Antibody Fv substitutions against a HigB family toxin

The target is a type II toxin-antitoxin system HigB family toxin from Verrucomicrobiota, possibly a single domain of it: MRIITRKFLEAAKRTHAKARAPLDHWFRITRAAQWRDFNQTRKTFAHADQVTAKSGRIVTVFNITNDFRLITAIHYNRQEVFTMRFLTHAEYSKNTWIASL

The starting Fv, with heavy and light chains each numbered sequentially: VH: EVKLLESGGGLVQPGGSQKLSCAASGFTLSFYAMSWVRQAPGKGLEWIGEILASDGDANYTPSLKDKFIISRDNAKNTLYLQMSKVRSEDTALYYCARKRMGYMDYWGQGTTLTVSS VL: DIVMTQAAFSNPVTLGTSASISCRSSKSITDPFGITALYWYLQKPGQSPQLLIYQGSNRYSGVPDRFSSSGSGTDFTLRISRVEAEDVGVYYCAQNYGELMTFGGGTKLEIK

Computed backbone of the complex, before any changes:
Amino acid sequence: MRIITRKFLEAAKRTHAKARAPLDHWFRITRAAQWRDFNQTRKTFAHADQVTAKSGRIVTVFNITNDFRLITAIHYNRQEVFTMRFLTHAEYSKNTWIASL
Amino acid sequence: EVKLLESGGGLVQPGGSQKLSCAASGFTLSFYAMSWVRQAPGKGLEWIGEILASDGDANYTPSLKDKFIISRDNAKNTLYLQMSKVRSEDTALYYCARKRMGYMDYWGQGTTLTVSS
Amino acid sequence: DIVMTQAAFSNPVTLGTSASISCRSSKSITDPFGITALYWYLQKPGQSPQLLIYQGSNRYSGVPDRFSSSGSGTDFTLRISRVEAEDVGVYYCAQNYGELMTFGGGTKLEIK
Repeated sequence: MRIITRKFLEAAKRTHAKARAPLDHWFRITRAAQWRDFNQTRKTFAHADQVTAKSGRIVTVFNITNDFRLITAIHYNRQEVFTMRFLTHAEYSKNTWIASL
Repeated sequence: EVKLLESGGGLVQPGGSQKLSCAASGFTLSFYAMSWVRQAPGKGLEWIGEILASDGDANYTPSLKDKFIISRDNAKNTLYLQMSKVRSEDTALYYCARKRMGYMDYWGQGTTLTVSS
Repeated sequence: DIVMTQAAFSNPVTLGTSASISCRSSKSITDPFGITALYWYLQKPGQSPQLLIYQGSNRYSGVPDRFSSSGSGTDFTLRISRVEAEDVGVYYCAQNYGELMTFGGGTKLEIK
């Protein structure tokens, strides 16, 4: 999968030092993956969740450890993963991000 | 408060068809994956399948995939389980549940389907 | 399919003591992140199932800290410290690795 953008991930790692190694691990696995649908994504990351935002946008949520959530949009036909939000577990649990996407 | 309420159970003849409903309140059903789970009398839990948040894609327990259709009506905020060619072993309490990150956090009370023998 | 195996009954316990419930998967349910797709549910008599533990060892909101889960690979244990009368019921382990979910057969908690 092509990840859009690495700049977003670098910013997340600067803000959250504890997420650095886990985000690098997520990046390496995801860059090497060729997911064709959400079921294949879940075989790679069993914790992955699919949510429809209020805009109608379909997002895929990854646990980056128990403390962080990476919100992405995956275009399976283009083999692209867009990084949209990086949230703490507390921010994610408020569900306010669903309305903003 | 998240609530799920199943309905549409009752007595059905063998070989018949039945459609179960799950009315959701306190959340938008189409934002989440939803599951159906059944429990035959005196038996354990059996996962039937799920409908994904996207475009209504569904996954089923392989042995049940030709028998059940999971669907939803977003305007009614309602999940459905369509059953065909029911047999006595389909007698069970049927639950719907909201799914997140591989777990089911909210369950309905269930609706009982009885297939006459 | 990934088969989840449980004994039908736990060892009987006295109120206020600890209980352990074992679960085994037929193959690994741990993802490349090291997160285990293991879940525990309690079904109290006459009630719907309720979530206790998600993704290996995480307690769901409102679950007392006397509930804990451990294990890795294929062998998992739910431990209940200071068992209370309201803990009576059937405990199910489940896996959701990928698109399919499977439950164990359930373990009934027995109190002396």

Every structure and outcome here is a computed prediction, and none is a laboratory measurement.

1. It would seem that heavy Ala53→Pro / light Ala37→Met leaves predicted affinity higher. In CDR-L1, light Ala37 only grazes target Ala46, whereas the longer Met packs against both Ala46 and His47, plausibly filling spare room. In CDR-H2, Pro packs on target Gln50 in place of Val51 and loses the backbone hydrogen bond to Thr52. Neither substitution is isolated, and both enter the parent sequence.

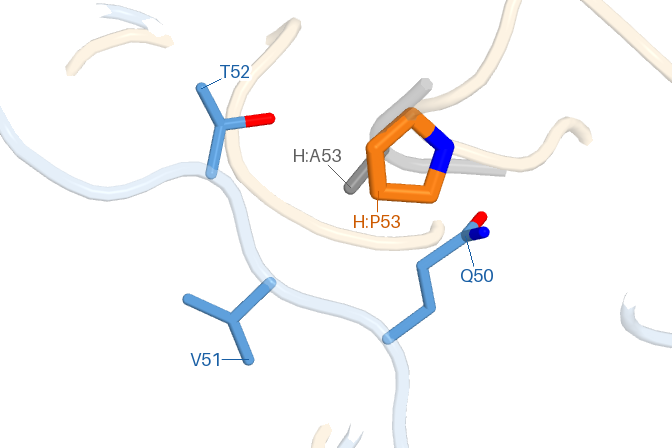
Heavy Ala53→Pro near target Gln50, Val51 and Thr52, with the old side chain gray, the new one orange and target residues blue. Here and below, any dashes link polar atoms that lie close in one sampled model; the description keeps to bonds found in a majority of the models.

2. Mutant heavy Glu50→His / heavy Leu52→Trp / light Phe33→Gly; predicted target binding diminished. Heavy Glu50 in CDR-H2 forms a salt bridge with target Arg42, which His does not replace, although the neighboring Trp packs on Arg42 as well as Phe38. Light Phe33 in CDR-L1 covers a broad target patch including His25, Trp26, Phe45 and His47, which Gly scarcely reaches. Either loss could explain the decline. The parent sequence stays.

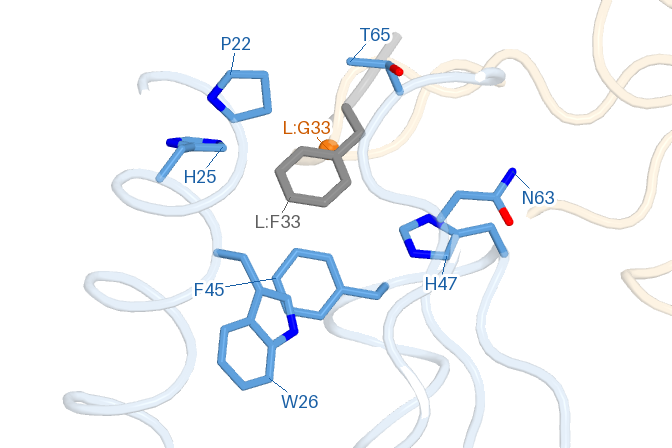
Light Phe33→Gly with target His25, Trp26, Phe45 and His47.

3. Against the target, heavy Phe31→Leu / heavy Tyr32→Phe / heavy Ser54→Leu makes for a much worse predicted binder. In the parent sequence, heavy Phe31 in CDR-H1 packs on target Thr52 and pairs backbones with it, heavy Tyr32 brushes Ile98, and heavy Ser54 in CDR-H2 hydrogen-bonds to Gln50. Leu has no hydroxyl for that last bond, but the mutant cannot be placed reliably, so the cause stays open.

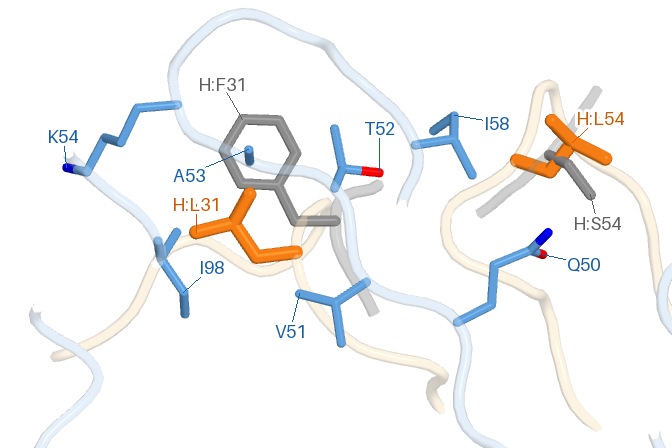
Heavy Phe31→Leu and Ser54→Leu near target Gln50, Thr52 and Ile58.

4. Scored heavy Met101→Lys / light Asp31→Trp. Predicted verdict: a large loss. Heavy Met101 in CDR-H3 lies against target Asp49, and light Asp31 in CDR-L1 hydrogen-bonds to both the backbone and side chain of target His47. Trp replaces a compact acceptor with a bulky ring, and Lys brings charge to a packing position. Either may be disruptive, but the mutant has no dependable binding geometry to inspect.

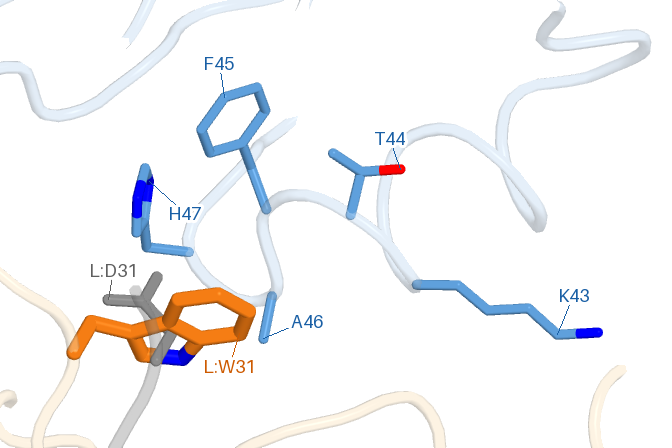
Light Asp31→Trp beside target Phe45, Ala46 and His47.

5. With heavy Ala33→Ile / light Phe33→Asn, the binder likely ranks far above the parent sequence. Heavy Ala33 in CDR-H1 has no consistent contact, whereas Ile reaches the ring of target Phe38. Light Asn33 covers less surface than Phe but still packs on target Phe45 and His47, and adds a hydrogen bond to the Asn63 backbone. Light Gly98 also pairs backbones with target Ala46, and heavy Lys99 no longer sits close to the like-charged target Arg42. Added packing and polar complementarity may both help. Both substitutions are carried forward.

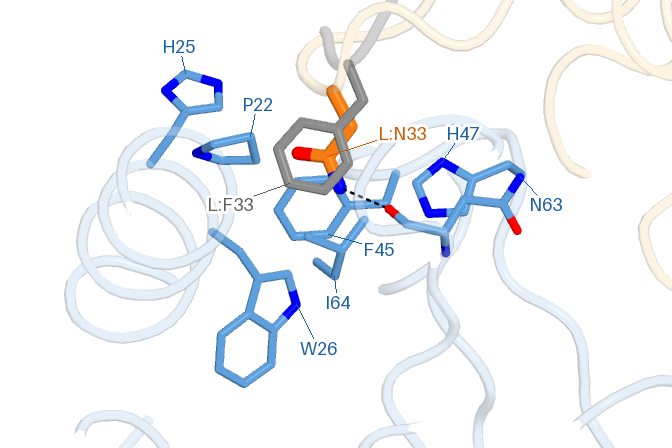
Light Phe33→Asn with target Phe45, His47 and Asn63.

6. It would seem that heavy Tyr32→Trp / heavy Arg100→Tyr leaves predicted affinity far lower. Heavy Arg100 in CDR-H3 packs on target Tyr92 and hydrogen-bonds to Tyr92 and Asn95, a role suited to its long chain and guanidinium tip. Heavy Tyr32 only skims target Val51 and Ile98. The mutant's placement is uncertain, so blaming the loss of Arg is an inference.

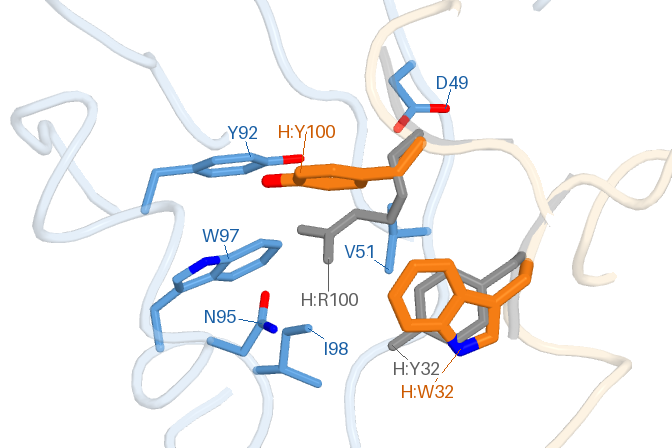
Heavy Arg100→Tyr and Tyr32→Trp, laid onto the parent pose, near target Tyr92, Asn95 and Ile98.

7. Mutant heavy Phe31→Ala / heavy Ile33→Ser; modelled target binding diminished. Ala keeps the backbone pairing with target Thr52 but no longer packs against it. Ser gives up target Phe38 and makes only glancing contact with Asp49 and Gln50. Both CDR-H1 positions shed hydrophobic surface, the likely cost.

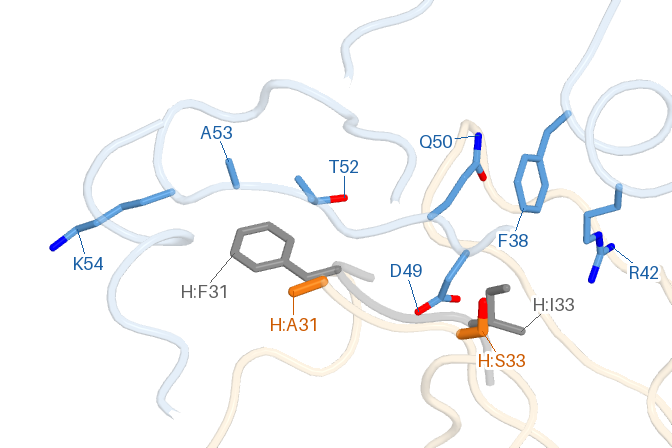
Heavy Phe31→Ala and Ile33→Ser near target Phe38, Asp49, Gln50 and Thr52.

8. Against the target, heavy Phe31→Lys / light Gly98→Phe makes for a much worse predicted binder. Lys retains the contacts of Phe with target Thr52. In CDR-L3, light Gly98 makes backbone hydrogen bonds to target Arg42 and Ala46, and Phe trades them for packing on Lys43. A side chain here may hinder the loop's close approach. Heavy Lys99 also returns to the vicinity of target Arg42, a possible repulsion.

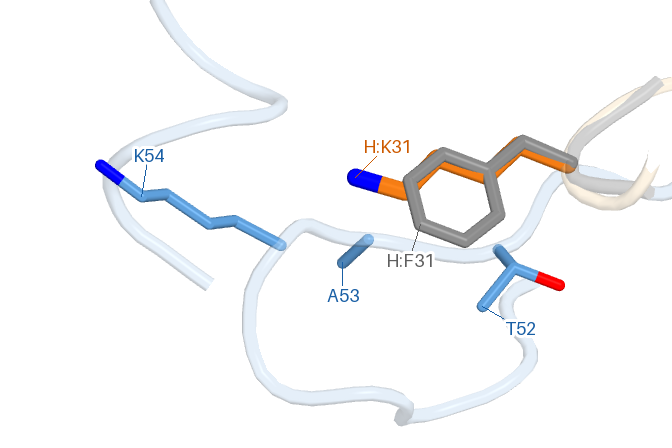
Heavy Phe31→Lys beside target Thr52, Ala53 and Lys54.

9. Scored light Ile35→Leu / light Tyr97→Ile. Predicted verdict: loss. In CDR-L1, Leu keeps the packing on target His47 and Asn63 but misses Thr65. In CDR-L3, Ile rests on target Ala46 as Tyr does. Light Asp31 and Gly98 lose hydrogen bonds to the target His47 backbone and Arg42, respectively, suggesting that these changes of shape unsettle their neighbors.

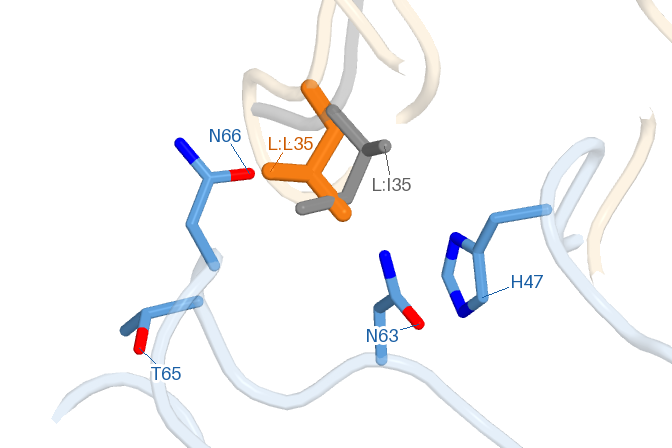
Light Ile35→Leu with target His47, Asn63 and Thr65.

10. With heavy Ile33→Gln / heavy Met101→Ile, the binder likely ranks far below the parent sequence. Gln exchanges packing on target Phe38 for hydrogen bonds to Arg42 and Asp49. Heavy Met101 spans target His47, Asp49, Val61 and Tyr92, while the shorter, branched Ile holds only Asp49. Heavy Arg100 also loses its hydrogen bond to target Tyr92. The new polar contacts apparently cannot make up for these losses.

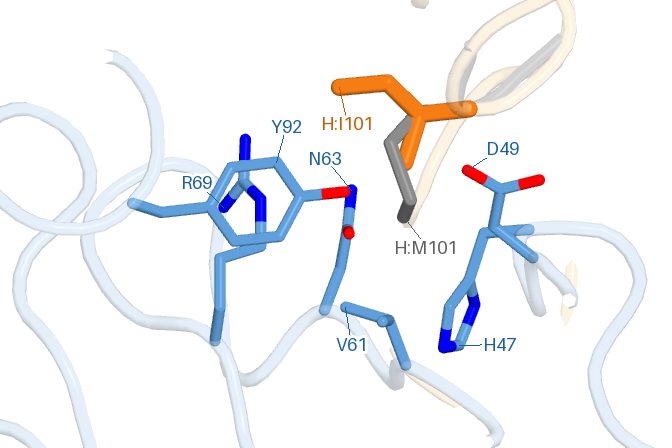
Heavy Met101→Ile among target His47, Asp49, Val61 and Tyr92.

11. It would seem that heavy Ser30→Gly / light Pro32→Ile leaves predicted affinity higher. Heavy position 30 in CDR-H1 is at the fringe of target Thr52 either way. In CDR-L1, Ile keeps the backbone hydrogen bond to target His25 and shifts its packing from Thr44 to Ile29 and Phe45. That more hydrophobic pairing is a plausible source of the gain, though it is not tested alone. Both substitutions join the parent sequence.

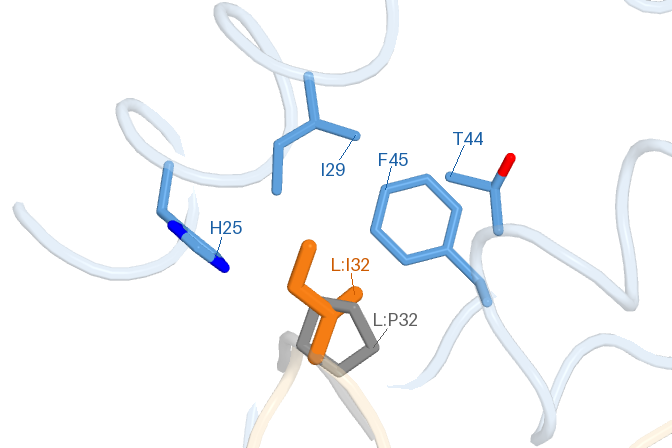
Light Pro32→Ile with target His25, Ile29, Thr44 and Phe45.

12. Mutant heavy Ser54→Thr / light Asn58→Tyr / light Asn96→Glu; predicted target binding sharply diminished. Thr packs on target Ile58 but loses the hydrogen bonds that Ser makes to Gln50, perhaps because its methyl group changes the fit. Tyr in CDR-L2 turns a faint contact with target Asn66 into packing. Glu in CDR-L3, like Asn, stays marginal and forms no salt bridge with target Arg42. Contacts with target Tyr92, His47 and Thr65 also thin out, so the damage looks distributed.

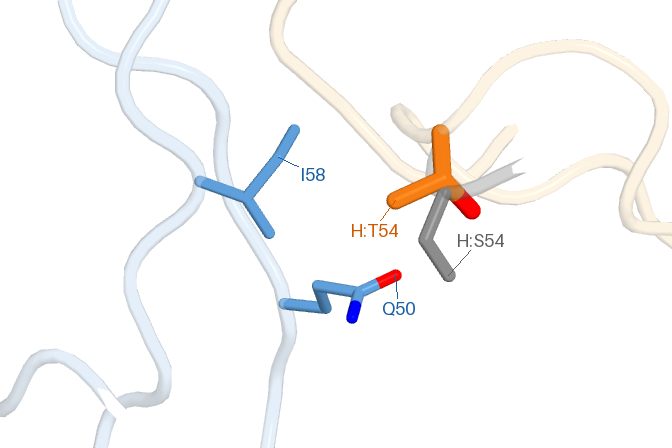
Heavy Ser54→Thr beside target Gln50 and Ile58.

13. Against the target, heavy Phe31→Val / heavy Leu52→Ile / light Glu99→Val makes for a better predicted binder. Heavy Val31 keeps the backbone pairing with target Thr52 and moves its packing to Ile98. Heavy Ile52 meets target Phe38 as Leu does. In CDR-L3, light Val99 packs on target Arg42 in addition to Asn39, which Glu already touches. Heavy Gly30 gains a backbone hydrogen bond to target Thr52, while light Gly98 loses its own to Arg42. Compact branched side chains may fit more snugly, though their shares cannot be separated. All are carried forward.

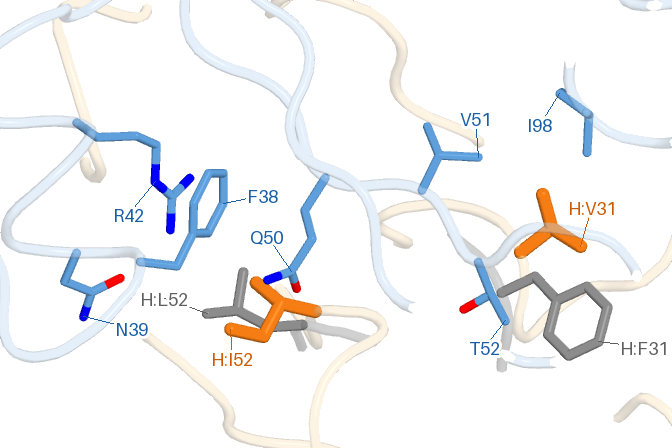
Heavy Phe31→Val and Leu52→Ile near target Phe38, Thr52 and Ile98.

14. Scored heavy Glu50→Met / light Asp31→Asn / light Ile35→Val. Predicted verdict: a large loss. Met cannot form the salt bridge with target Arg42. Asn neutralizes the carboxylate that hydrogen-bonds to target Ala46 and His47, and Val shortens the side chain resting on His47, Asn63 and Thr65. No trustworthy arrangement of the complex emerges, so the lost charges are only suspects.

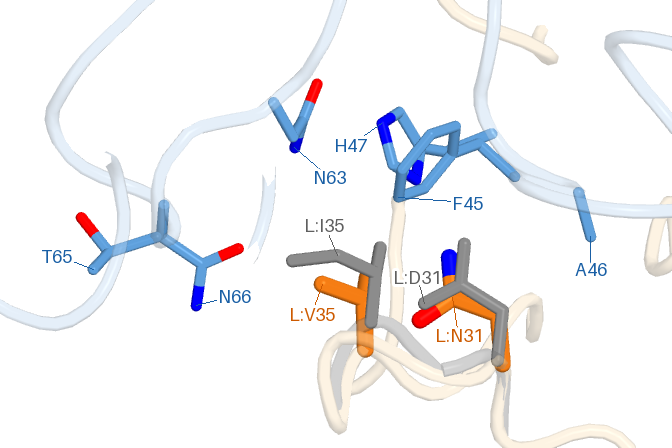
Light Asp31→Asn and Ile35→Val, laid onto the parent pose, near target Ala46, His47, Asn63 and Thr65.

15. With heavy Tyr32→Arg / heavy Ile52→Met, the binder likely ranks below the parent sequence. Heavy Tyr32 now packs on target Ile98, and Arg abandons this for a hydrogen bond to Asn95. Met preserves the contact with target Phe38. Heavy Val31 also loses target Ile98, and heavy Arg100 loses Tyr92, possibly because the new Arg crowds or repels it.

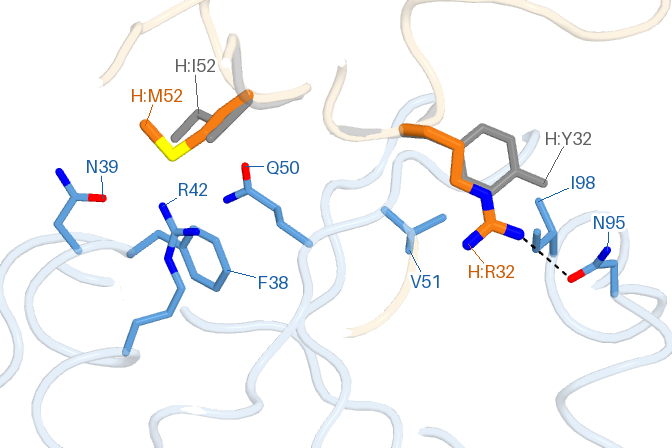
Heavy Ile52→Met and Tyr32→Arg near target Phe38, Asn95 and Ile98.

16. It would seem that light Gln55→His / light Gly98→Tyr leaves predicted affinity lower. In CDR-L2, His hydrogen-bonds to target Asn63 just as Gln does. Tyr packs on target Arg42 and Lys43 but forfeits the backbone pairing with Ala46. This echoes Phe at the same position and suggests that the pairing is worth more than added aromatic surface.

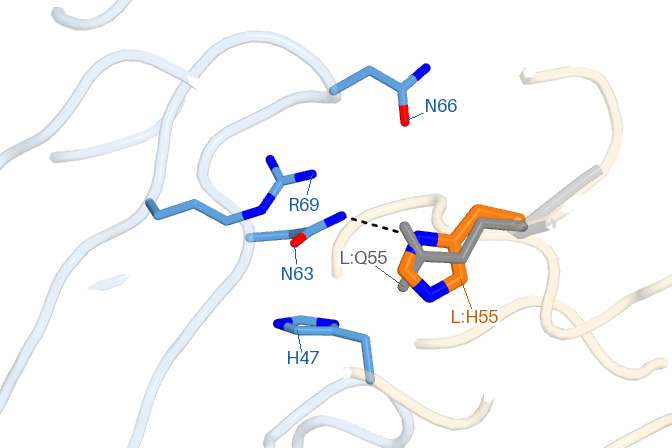
Light Gln55→His with target His47, Asn63, Asn66 and Arg69.

17. Mutant light Ile32→His / light Tyr97→Trp; computed target binding diminished. His loses the backbone hydrogen bond to target His25 and the packing on Ile29 and Phe45, leaving only slight contact with His25 and Thr44. Trp stays on target Ala46 without finding a new partner. A polar ring probably suits the Ile29 and Phe45 patch less well than Ile does.

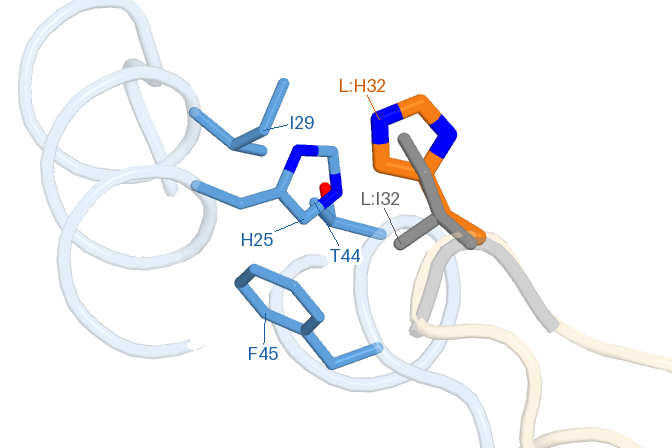
Light Ile32→His with target His25, Ile29, Thr44 and Phe45.

18. Against the target, heavy Ile33→Asn / heavy Arg100→His makes for a much worse predicted binder. Asn leaves target Phe38, as Ser and Gln do, and hardly reaches Arg42. His keeps the hydrogen bond to target Asn95 but loses Tyr92, presumably for lack of length. Packing on target Ile98, His47 and Thr65 also recedes.

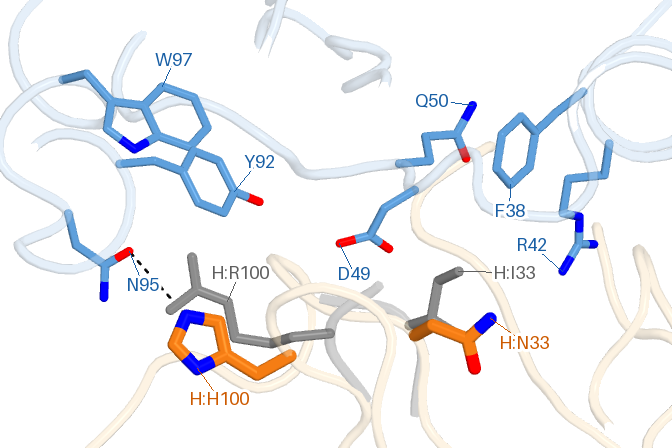
Heavy Arg100→His and Ile33→Asn near target Phe38, Arg42, Tyr92 and Asn95.

The best design is the mutant from paragraph 13, predicted to bind far better than the starting Fv and with a confidently modelled interface. It carries heavy Ser30→Gly / Phe31→Val / Ala33→Ile / Leu52→Ile / Ala53→Pro and light Pro32→Ile / Phe33→Asn / Ala37→Met / Glu99→Val.

Its sequence: VH: EVKLLESGGGLVQPGGSQKLSCAASGFTLGVYIMSWVRQAPGKGLEWIGEIIPSDGDANYTPSLKDKFIISRDNAKNTLYLQMSKVRSEDTALYYCARKRMGYMDYWGQGTTLTVSS VL: DIVMTQAAFSNPVTLGTSASISCRSSKSITDINGITMLYWYLQKPGQSPQLLIYQGSNRYSGVPDRFSSSGSGTDFTLRISRVEAEDVGVYYCAQNYGVLMTFGGGTKLEIK

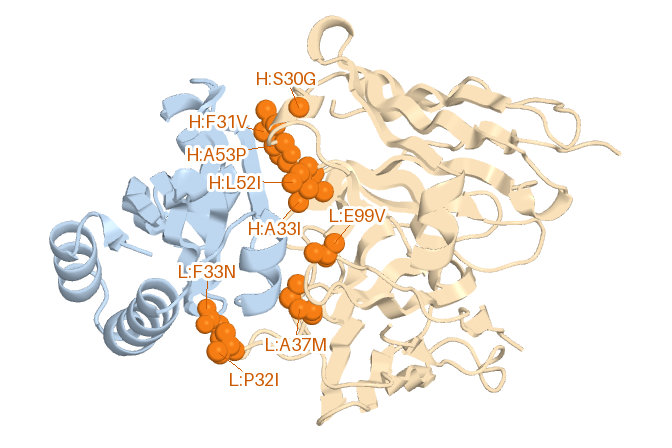
The whole final complex, target pale blue and binder pale orange, with side chains that differ from the start as orange spheres.

Since substitutions are always tested in groups, preferences at single positions remain inferences. The predictions favor aliphatic side chains on the target's hydrophobic patches: heavy Ile33 and Ile52 on Phe38, light Ile32 on Ile29 and Phe45, and heavy Val31, beside the aromatic Tyr32, on Ile98. Around target His47, they favor the reach of heavy Met101 and light Met37 and Ile35.

They also favor specific polar partners: acidic heavy Glu50 for target Arg42, acidic light Asp31 for Ala46 and His47, long heavy Arg100 for Tyr92 and Asn95, small heavy Ser54 for Gln50, and light Asn33 for His25 and the Asn63 backbone. Backbone pairing from heavy position 31 to target Thr52 and from light Gly98 to Ala46 completes the fit.

The predictions argue against polar residues at heavy 33, aromatic rings at light 98, removing the acids at heavy 50 and light 31, and letting heavy Lys99 approach target Arg42. A new hydrogen bond or larger ring generally fails to pay when it displaces established packing or backbone pairing.